# Substitutions in a minibinder against a pyrrolo-quinoline quinone repeat protein

The target is a bacterial pyrrolo-quinoline quinone repeat domain-containing protein.

Target sequence: MASTQMPWVAGDAVFVVDVSNRLMALGRNDGEVRWVAELPNAARWSGPVLAGNQVWVVSSAGLLVGVDARGGQISSKVDLDTDVFVTPVVAGGRMYILSDDADLIALN

Starting binder: NESEEAREALKAILKLIQRALYRKGGDDDKEEVVNKFIEEIKKNPDMSYEEAMDFIEEFLKPLGIKFRYIN

Folding the sequences together gives this model.
Amino acid sequence: MASTQMPWVAGDAVFVVDVSNRLMALGRNDGEVRWVAELPNAARWSGPVLAGNQVWVVSSAGLLVGVDARGGQISSKVDLDTDVFVTPVVAGGRMYILSDDADLIALN
Amino acid sequence: NESEEAREALKAILKLIQRALYRKGGDDDKEEVVNKFIEEIKKNPDMSYEEAMDFIEEFLKPLGIKFRYIN
């Protein structure tokens, strides 16, 4: 018996965040769950957005969470201490976040 | 180059402004602000990154938006 080893390449996955505080990576071609990351409880998550090897989501209370795109480990948490409901934008090696308190936040 | 980095930052900020307007429903004043942002960029297409950040900060000030950096 031969096991099929499906190499998982970054960019061959689809990332979805749901109302149950989960970020999931799905294989683009087969729909197979590659991993699930349990996120802290929040009323809402905005994202995901890819930057480097990480998938980023931000909670409605401004908790920014970075998750390793290959393995699904939470690697970064940043408390912005402000409400956020707009998906971040990544450009030029920076992430830009607009808060509901009218802060425009630039992160490296 | 620095000019390309500036253009990418300006496009990112414009995208965020447009998303915020869409979320809250557009009005004529906010659409006029977006058009002015685009026109000011066209006047100085070779802005340095520093100049672009200064422009963004000054442009956002009358909108009540504060610019912050987190390192």

All structures and effects on binding described here are a prediction model's presumably reasonable guesses, and none is measured.

## Ala20→Leu + Ile70→Asp

This mutant is a poorer predicted binder than the starting design, which remains the baseline. Ala20, in the binder's first helix, only grazes target Leu98, while Ile70, in its strand, lies against target Ile105 and Leu107 and makes a backbone hydrogen bond with Ala106. Aspartate probably suits those hydrophobic neighbours badly, but the mutant cannot be placed reliably, and either substitution could be responsible.

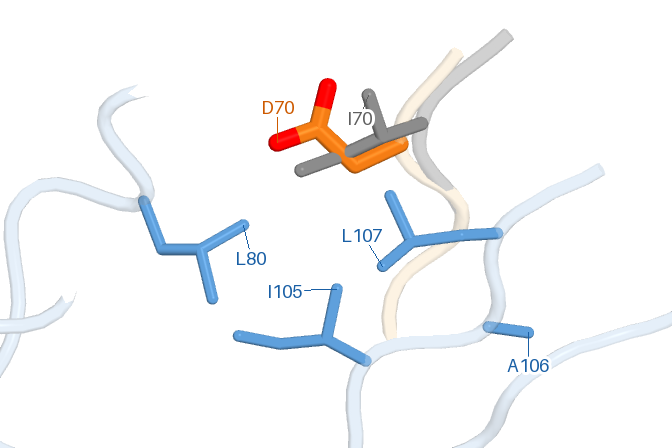
Ile70→Asp, with the old side chain in gray, the new one in orange, and target Leu80, Ile105, Ala106 and Leu107 in blue. The close-ups each come from a single predicted structure, whose polar contacts are dashed; only those that persist from model to model count as bonds in the text.

## Ala20→Leu

On its own, Ala20→Leu is predicted to be harmful. Leucine reaches target Leu98, but binder Lys15, Leu16 and Arg19 lose their packing with target Val89, Ile97 and Thr87, respectively. The extra bulk may keep the helix from settling against the target.

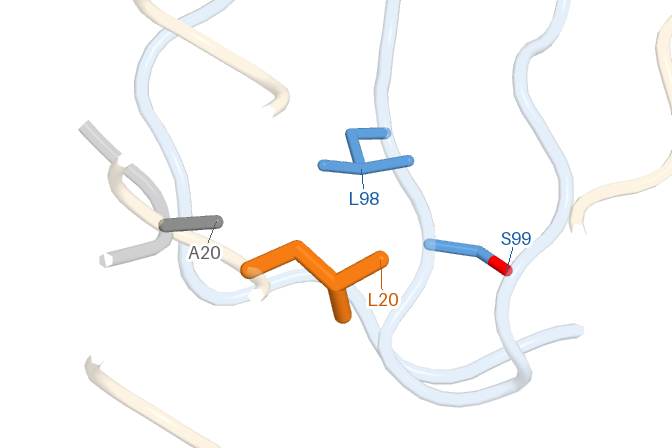
Ala20→Leu beside target Leu98 and Ser99.

## Ala20→Gly

The predicted effect of Ala20→Gly is positive, and this mutant becomes the baseline. Glycine only brushes target Val86 and Leu98. Binder Lys15 loosens from target Val89, and binder Arg19 loses its packing with target Thr87 and its hydrogen bond to Pro88. These contacts do not explain the gain, although the contrast with leucine suggests that space here is tight.

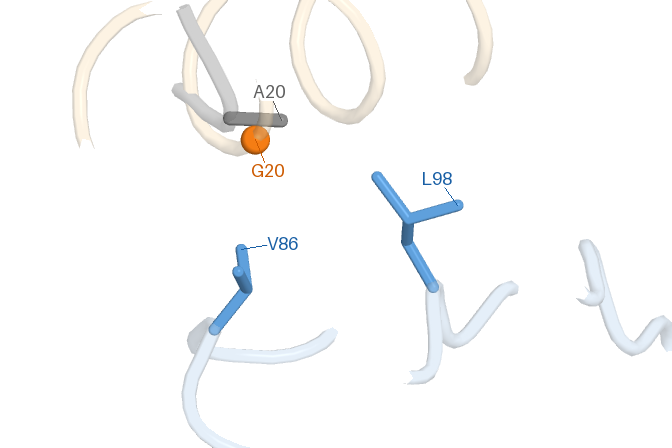
Ala20→Gly beside target Val86 and Leu98.

## Arg23→Glu

Arg23→Glu gives a poorer predicted binder. This first-helix arginine rests against target Phe85 and forms a salt bridge with Asp100, and glutamate does neither. New salt bridges, from Glu23 to target Arg44 and from binder Lys24 to target Asp100, apparently fail to compensate.

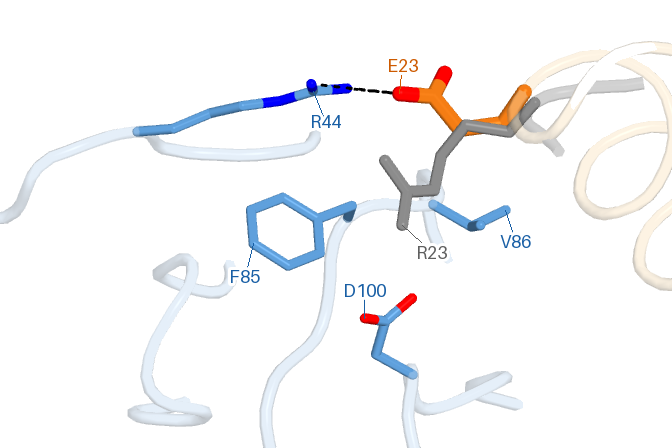
Arg23→Glu with target Arg44, Phe85, Val86 and Asp100.

## Arg68→Lys

In the binder's strand, Arg68→Lys is predicted to be harmless, but it brings no gain and is not kept. Lysine retains the packing and salt bridge with target Asp103, as expected of another long, positive side chain. The backbone hydrogen bonds to target Leu104 and Ala106 also persist.

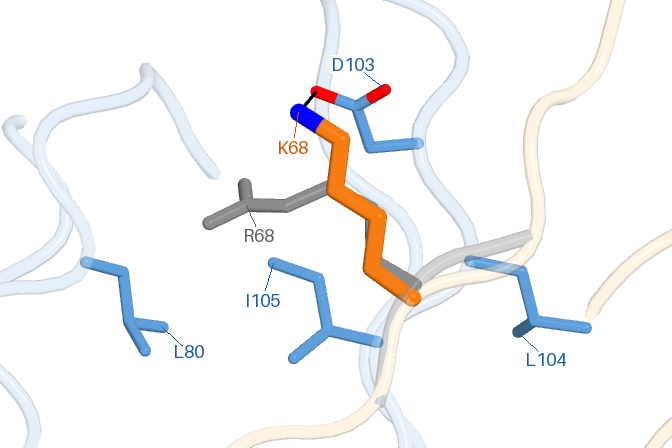
Arg68→Lys with target Asp103, Leu104 and Ile105.

## Lys15→Ala

Predicted binding is about the same with Lys15→Ala, so the baseline stands. In the baseline this first-helix lysine only skims target Val89, and alanine makes no lasting contact, so there seems little to lose. Binder Tyr69 also slips from target Arg94 without evident cost.

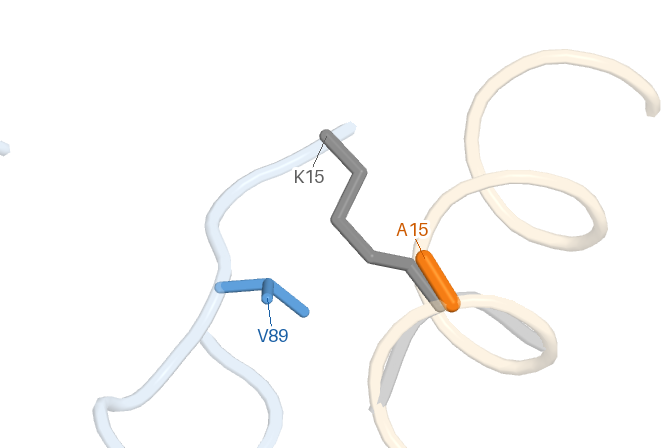
Lys15→Ala near target Val89.

## Ile13→Thr + Arg23→Gln

Together these first-helix substitutions have a strongly negative predicted effect. Ile13 touches target Tyr96 and Leu104, whereas the smaller, more polar threonine keeps only Leu104. Neutral glutamine loses the salt bridge to target Asp100 and hardly reaches Phe85. Both losses may matter, and new contacts from binder Glu8 and Ala12 do not rescue the mutant.

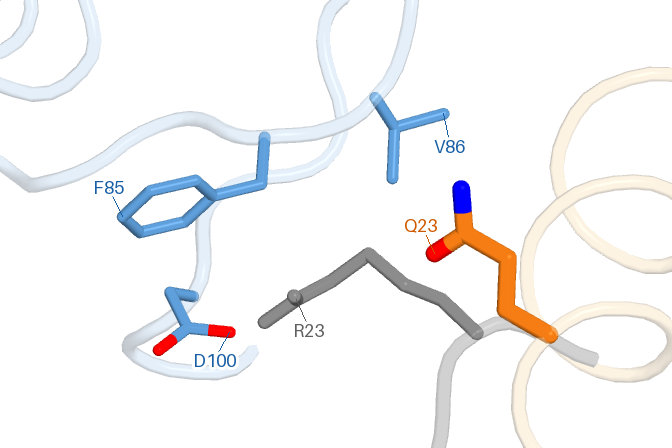
Arg23→Gln with target Phe85, Val86 and Asp100.

## Ala12→Val

Ala12→Val is predicted to be neutral and is not carried forward. Valine keeps alanine's contact with target Val89 and adds Ala91. Further along the helix, however, Ile13 leaves target Leu104, and Arg19 loses its hold on target Val86 and Thr87. The local gain and the distant losses may cancel.

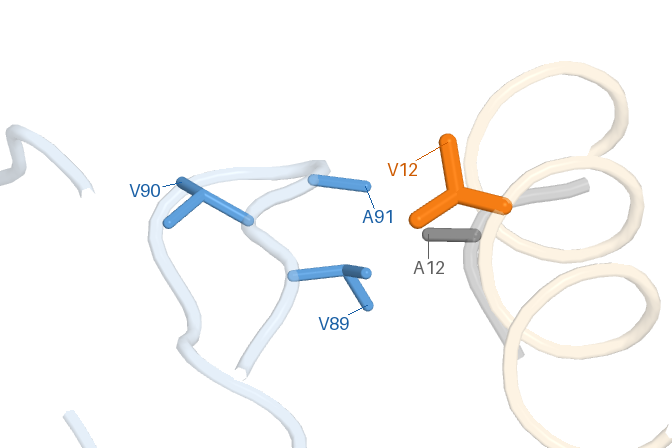
Ala12→Val with target Val89, Val90 and Ala91.

## Leu16→Trp

The Leu16→Trp mutant is a far poorer predicted binder. Leu16 projects from the first helix into a hydrophobic patch formed by target Val89, Tyr96, Ile97 and Leu98. With tryptophan, no dependable binding position emerges. Its large ring system probably cannot fit where leucine does.

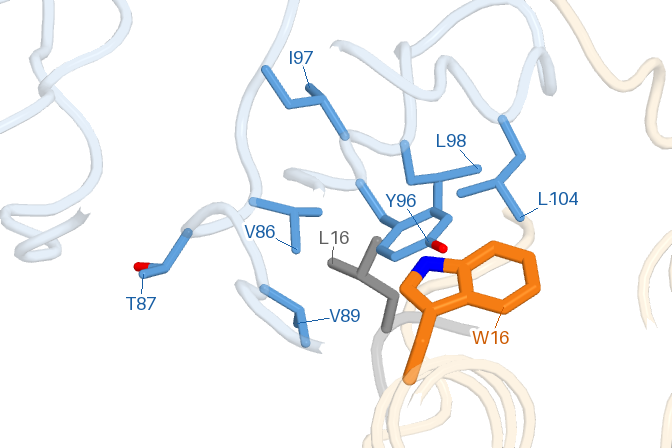
Leu16→Trp among target residues including Val89, Tyr96, Ile97 and Leu98.

## Gly20→Leu + Tyr49→Glu

This pair is predicted to be very harmful. Leu20 again meets target Leu98 while binder Leu16 loses target Ile97, consistent with crowding. In the third helix, glutamate replaces tyrosine's hydrogen bond to target Arg94 with packing and a salt bridge. That looks attractive, but its effect cannot be separated from that of a leucine already unfavorable alone.

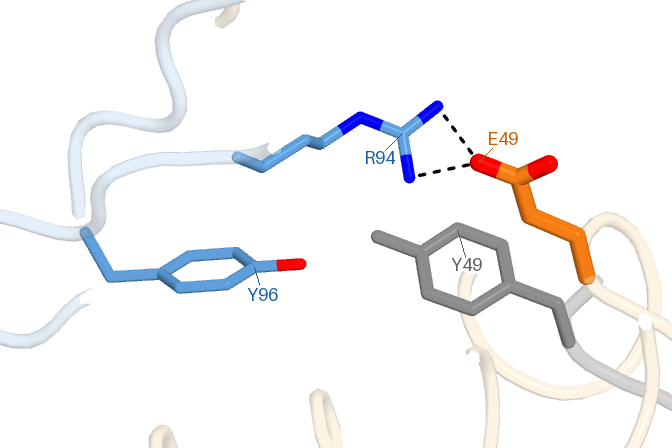
Tyr49→Glu with target Arg94 and Tyr96.

## Ile13→Gly + Arg23→Leu

A far poorer predicted binder results, and its placement on the target is uncertain. Glycine has no side chain to offer target Tyr96 and Leu104, and leucine has no charge to pair with target Asp100. The helix plausibly loses support on both sides of Leu16.

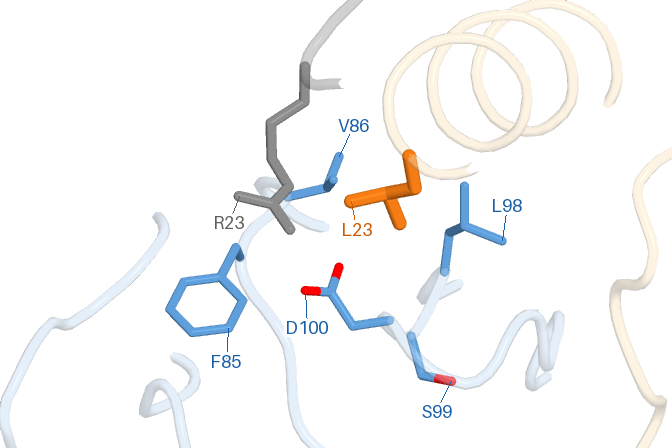
Arg23→Leu, with the mutant laid onto the baseline's pose, near target Phe85, Val86, Leu98 and Asp100.

## Leu16→Glu + Tyr49→Val

The predicted effect is strongly negative, and no reliable complex is modelled. Glutamate would put a charge into the hydrophobic patch around target Val89 and Leu98, where shedding its water is likely costly. Valine's side chain cannot make tyrosine's hydrogen bond to target Arg94. The share of each substitution is unknown.

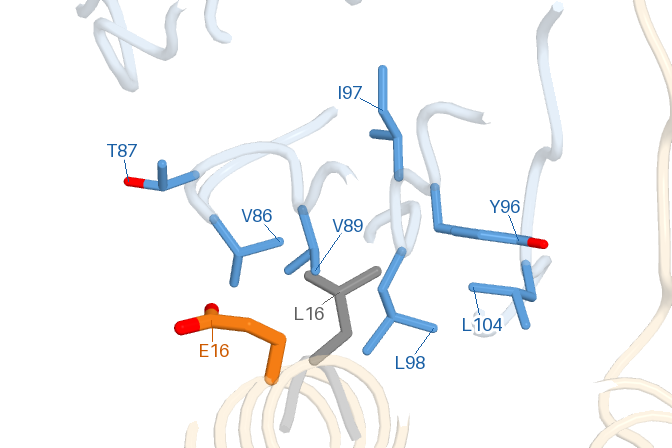
Leu16→Glu among target residues including Val89, Tyr96, Ile97 and Leu98.

## Lys66→Arg + Arg68→Ile

These strand substitutions leave predicted binding about level, and the baseline is unchanged. Position 68 gives up its salt bridge with target Asp103 but adds contact with Ile105, while Arg66 takes over the bridge. Both positions keep their backbone hydrogen bonds to the target.

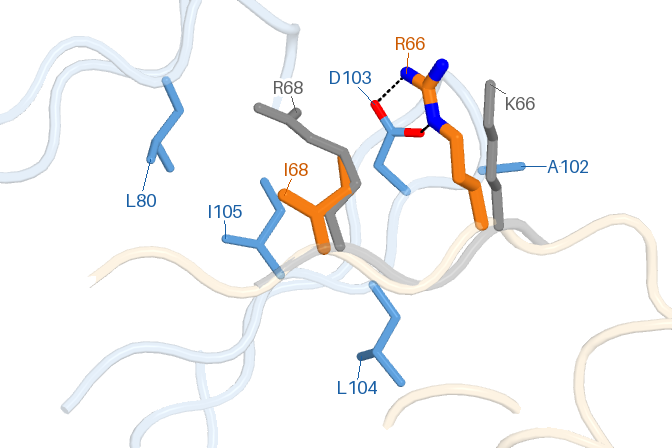
Lys66→Arg + Arg68→Ile along target Ala102, Asp103, Leu104 and Ile105.

## Arg68→Ile

Alone, Arg68→Ile is also predicted to be harmless, and it is not adopted. Isoleucine lies against target Asp103 and Ile105 with the backbone pairing intact, this time with no replacement salt bridge. Either that bridge contributes little or the added hydrophobic contact offsets its loss.

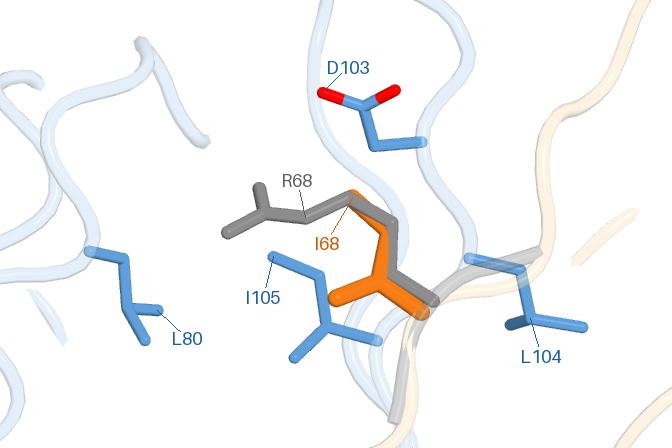
Arg68→Ile with target Leu80, Asp103, Leu104 and Ile105.

## Arg19→Lys + Arg23→Ile

This first-helix pair is predicted to be harmful. Lys19 still touches target Val86 but lacks arginine's hydrogen bond to the Thr87 backbone. Ile23 makes only glancing contact with target Phe85 and Val86 and cannot pair with Asp100. Every mutant lacking Arg23 fares worse, though only Arg23→Glu isolates the position.

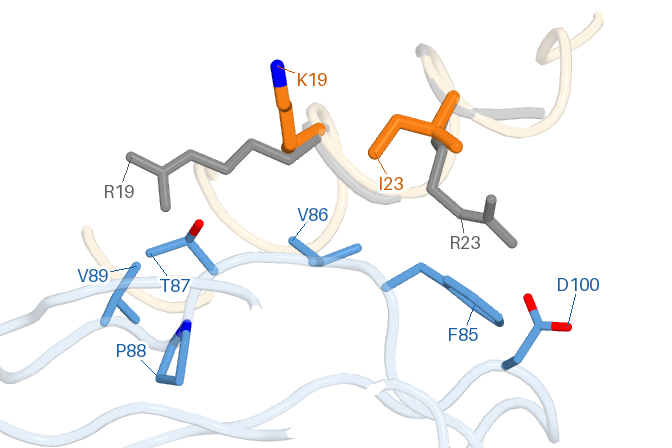
Arg19→Lys + Arg23→Ile with target Phe85, Val86, Thr87 and Asp100.

## Ala12→Phe + Leu16→Val

This mutant is a much poorer predicted binder, with no trustworthy bound arrangement. Both original residues face target Val89. Phenylalanine may be too bulky at position 12, and valine too short to fill leucine's place against target Tyr96, Ile97 and Leu98. Neither explanation is tested alone.

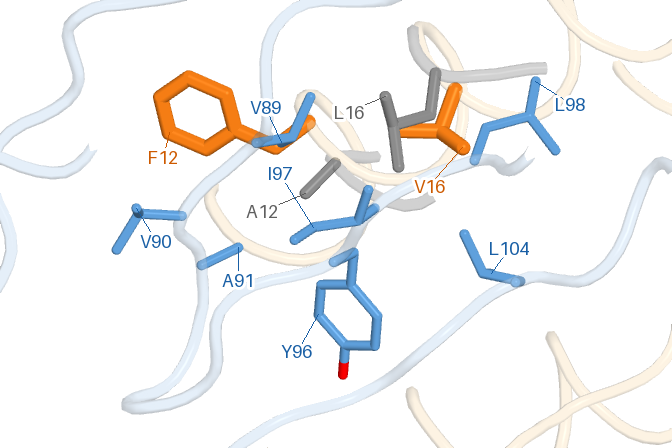
Ala12→Phe + Leu16→Val with target Val89, Ala91, Tyr96 and Leu98.

## Ile13→Val + Lys43→Ala

The pair is predicted to be helpful, and both substitutions enter the baseline. Valine keeps isoleucine's contacts with target Tyr96 and Leu104, while position 43, in the second helix, has no persistent target contact before or after. Binder Ala12, Lys15 and Ile65 gain contacts with target Tyr96, Val89 and Asp103, respectively. The binder may seat a little differently, but neither substitution can take sole credit.

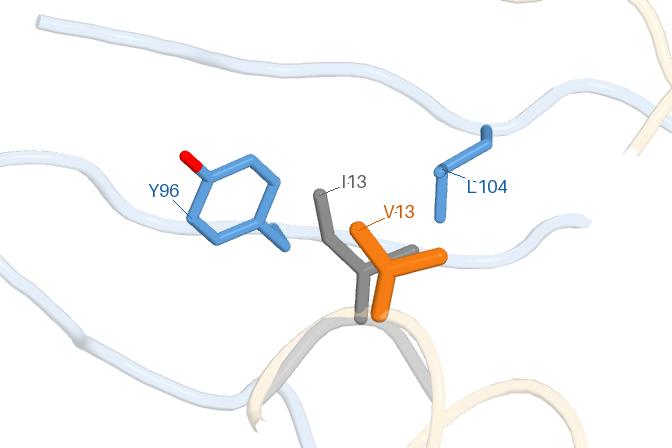
Ile13→Val with target Tyr96 and Leu104.

## Ala9→Thr + Lys66→Arg

This mutant is a better predicted binder and becomes the baseline. In the first helix, threonine settles against target Tyr96, which alanine scarcely reaches. Arg66 keeps its backbone hydrogen bonds and adds a salt bridge to target Asp103. Binder Glu5 gains contact with target Gly92, while binder Ala12, Val13 and Lys15 lose target Tyr96, Leu104 and Val89, respectively. Lys66→Arg makes no clear difference alongside Ile68, which hints at a role for Thr9, but the gain belongs to the pair.

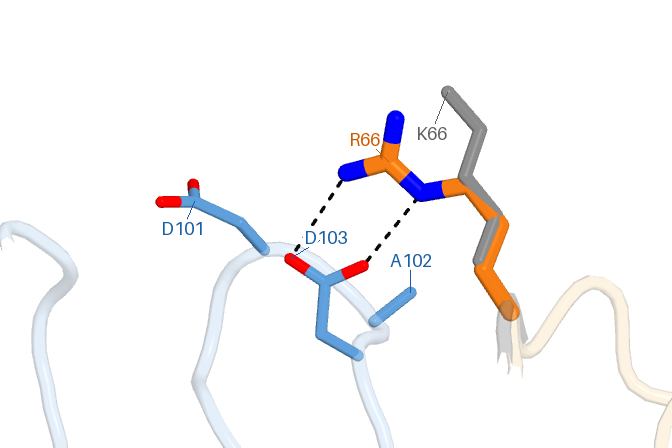
Lys66→Arg with target Asp101, Ala102 and Asp103.

## Ala9→Thr + Ile13→Val + Ala20→Gly + Lys43→Ala + Lys66→Arg

The best design overall carries these five substitutions and is a far better predicted binder than the starting design, with a confidently modelled interface.

Final binder: NESEEARETLKAVLKLIQRGLYRKGGDDDKEEVVNKFIEEIKANPDMSYEEAMDFIEEFLKPLGIRFRYIN

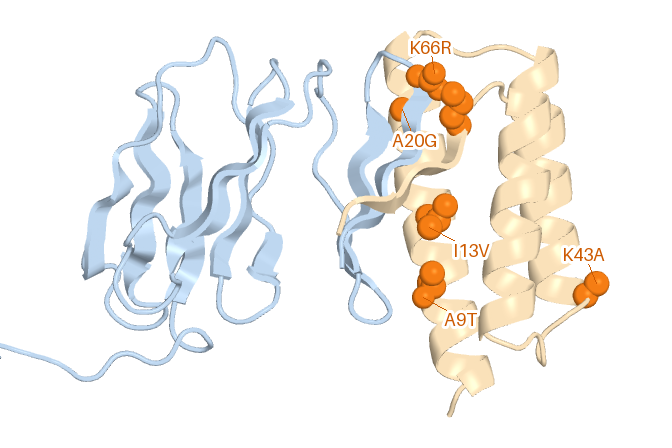
The final complex, with the target in pale blue, the binder in pale orange, and side chains that differ from the start as orange spheres.

## What the predictions favor

The binder's first helix covers the target's hydrophobic surface around Val89, Tyr96 and Leu98. Here the predictions favor leucine at position 16, a branched hydrophobic residue such as valine at 13, and minimal bulk, preferably glycine, at 20. Position 12 accepts alanine or valine, and threonine fits at 9. Arginine is favored at 23, where it both contacts target Phe85 and pairs with Asp100.

The binder's strand, at positions 66 to 70, bonds to the backbone of target Ala102, Leu104 and Ala106. Position 68 tolerates arginine, lysine or isoleucine with that pairing intact. The best design has Arg66 beside target Asp103, and it retains the hydrophobic Phe67 and Ile70, as well as Tyr49 against target Arg94, though none of these is tested alone.

The predictions argue against tryptophan at 16, leucine at 20 and charge reversal at 23. With less certainty, the double mutants also warn against charge at 16 or 70, a shorter side chain at 16, a large ring at 12, and a polar or absent side chain at 13.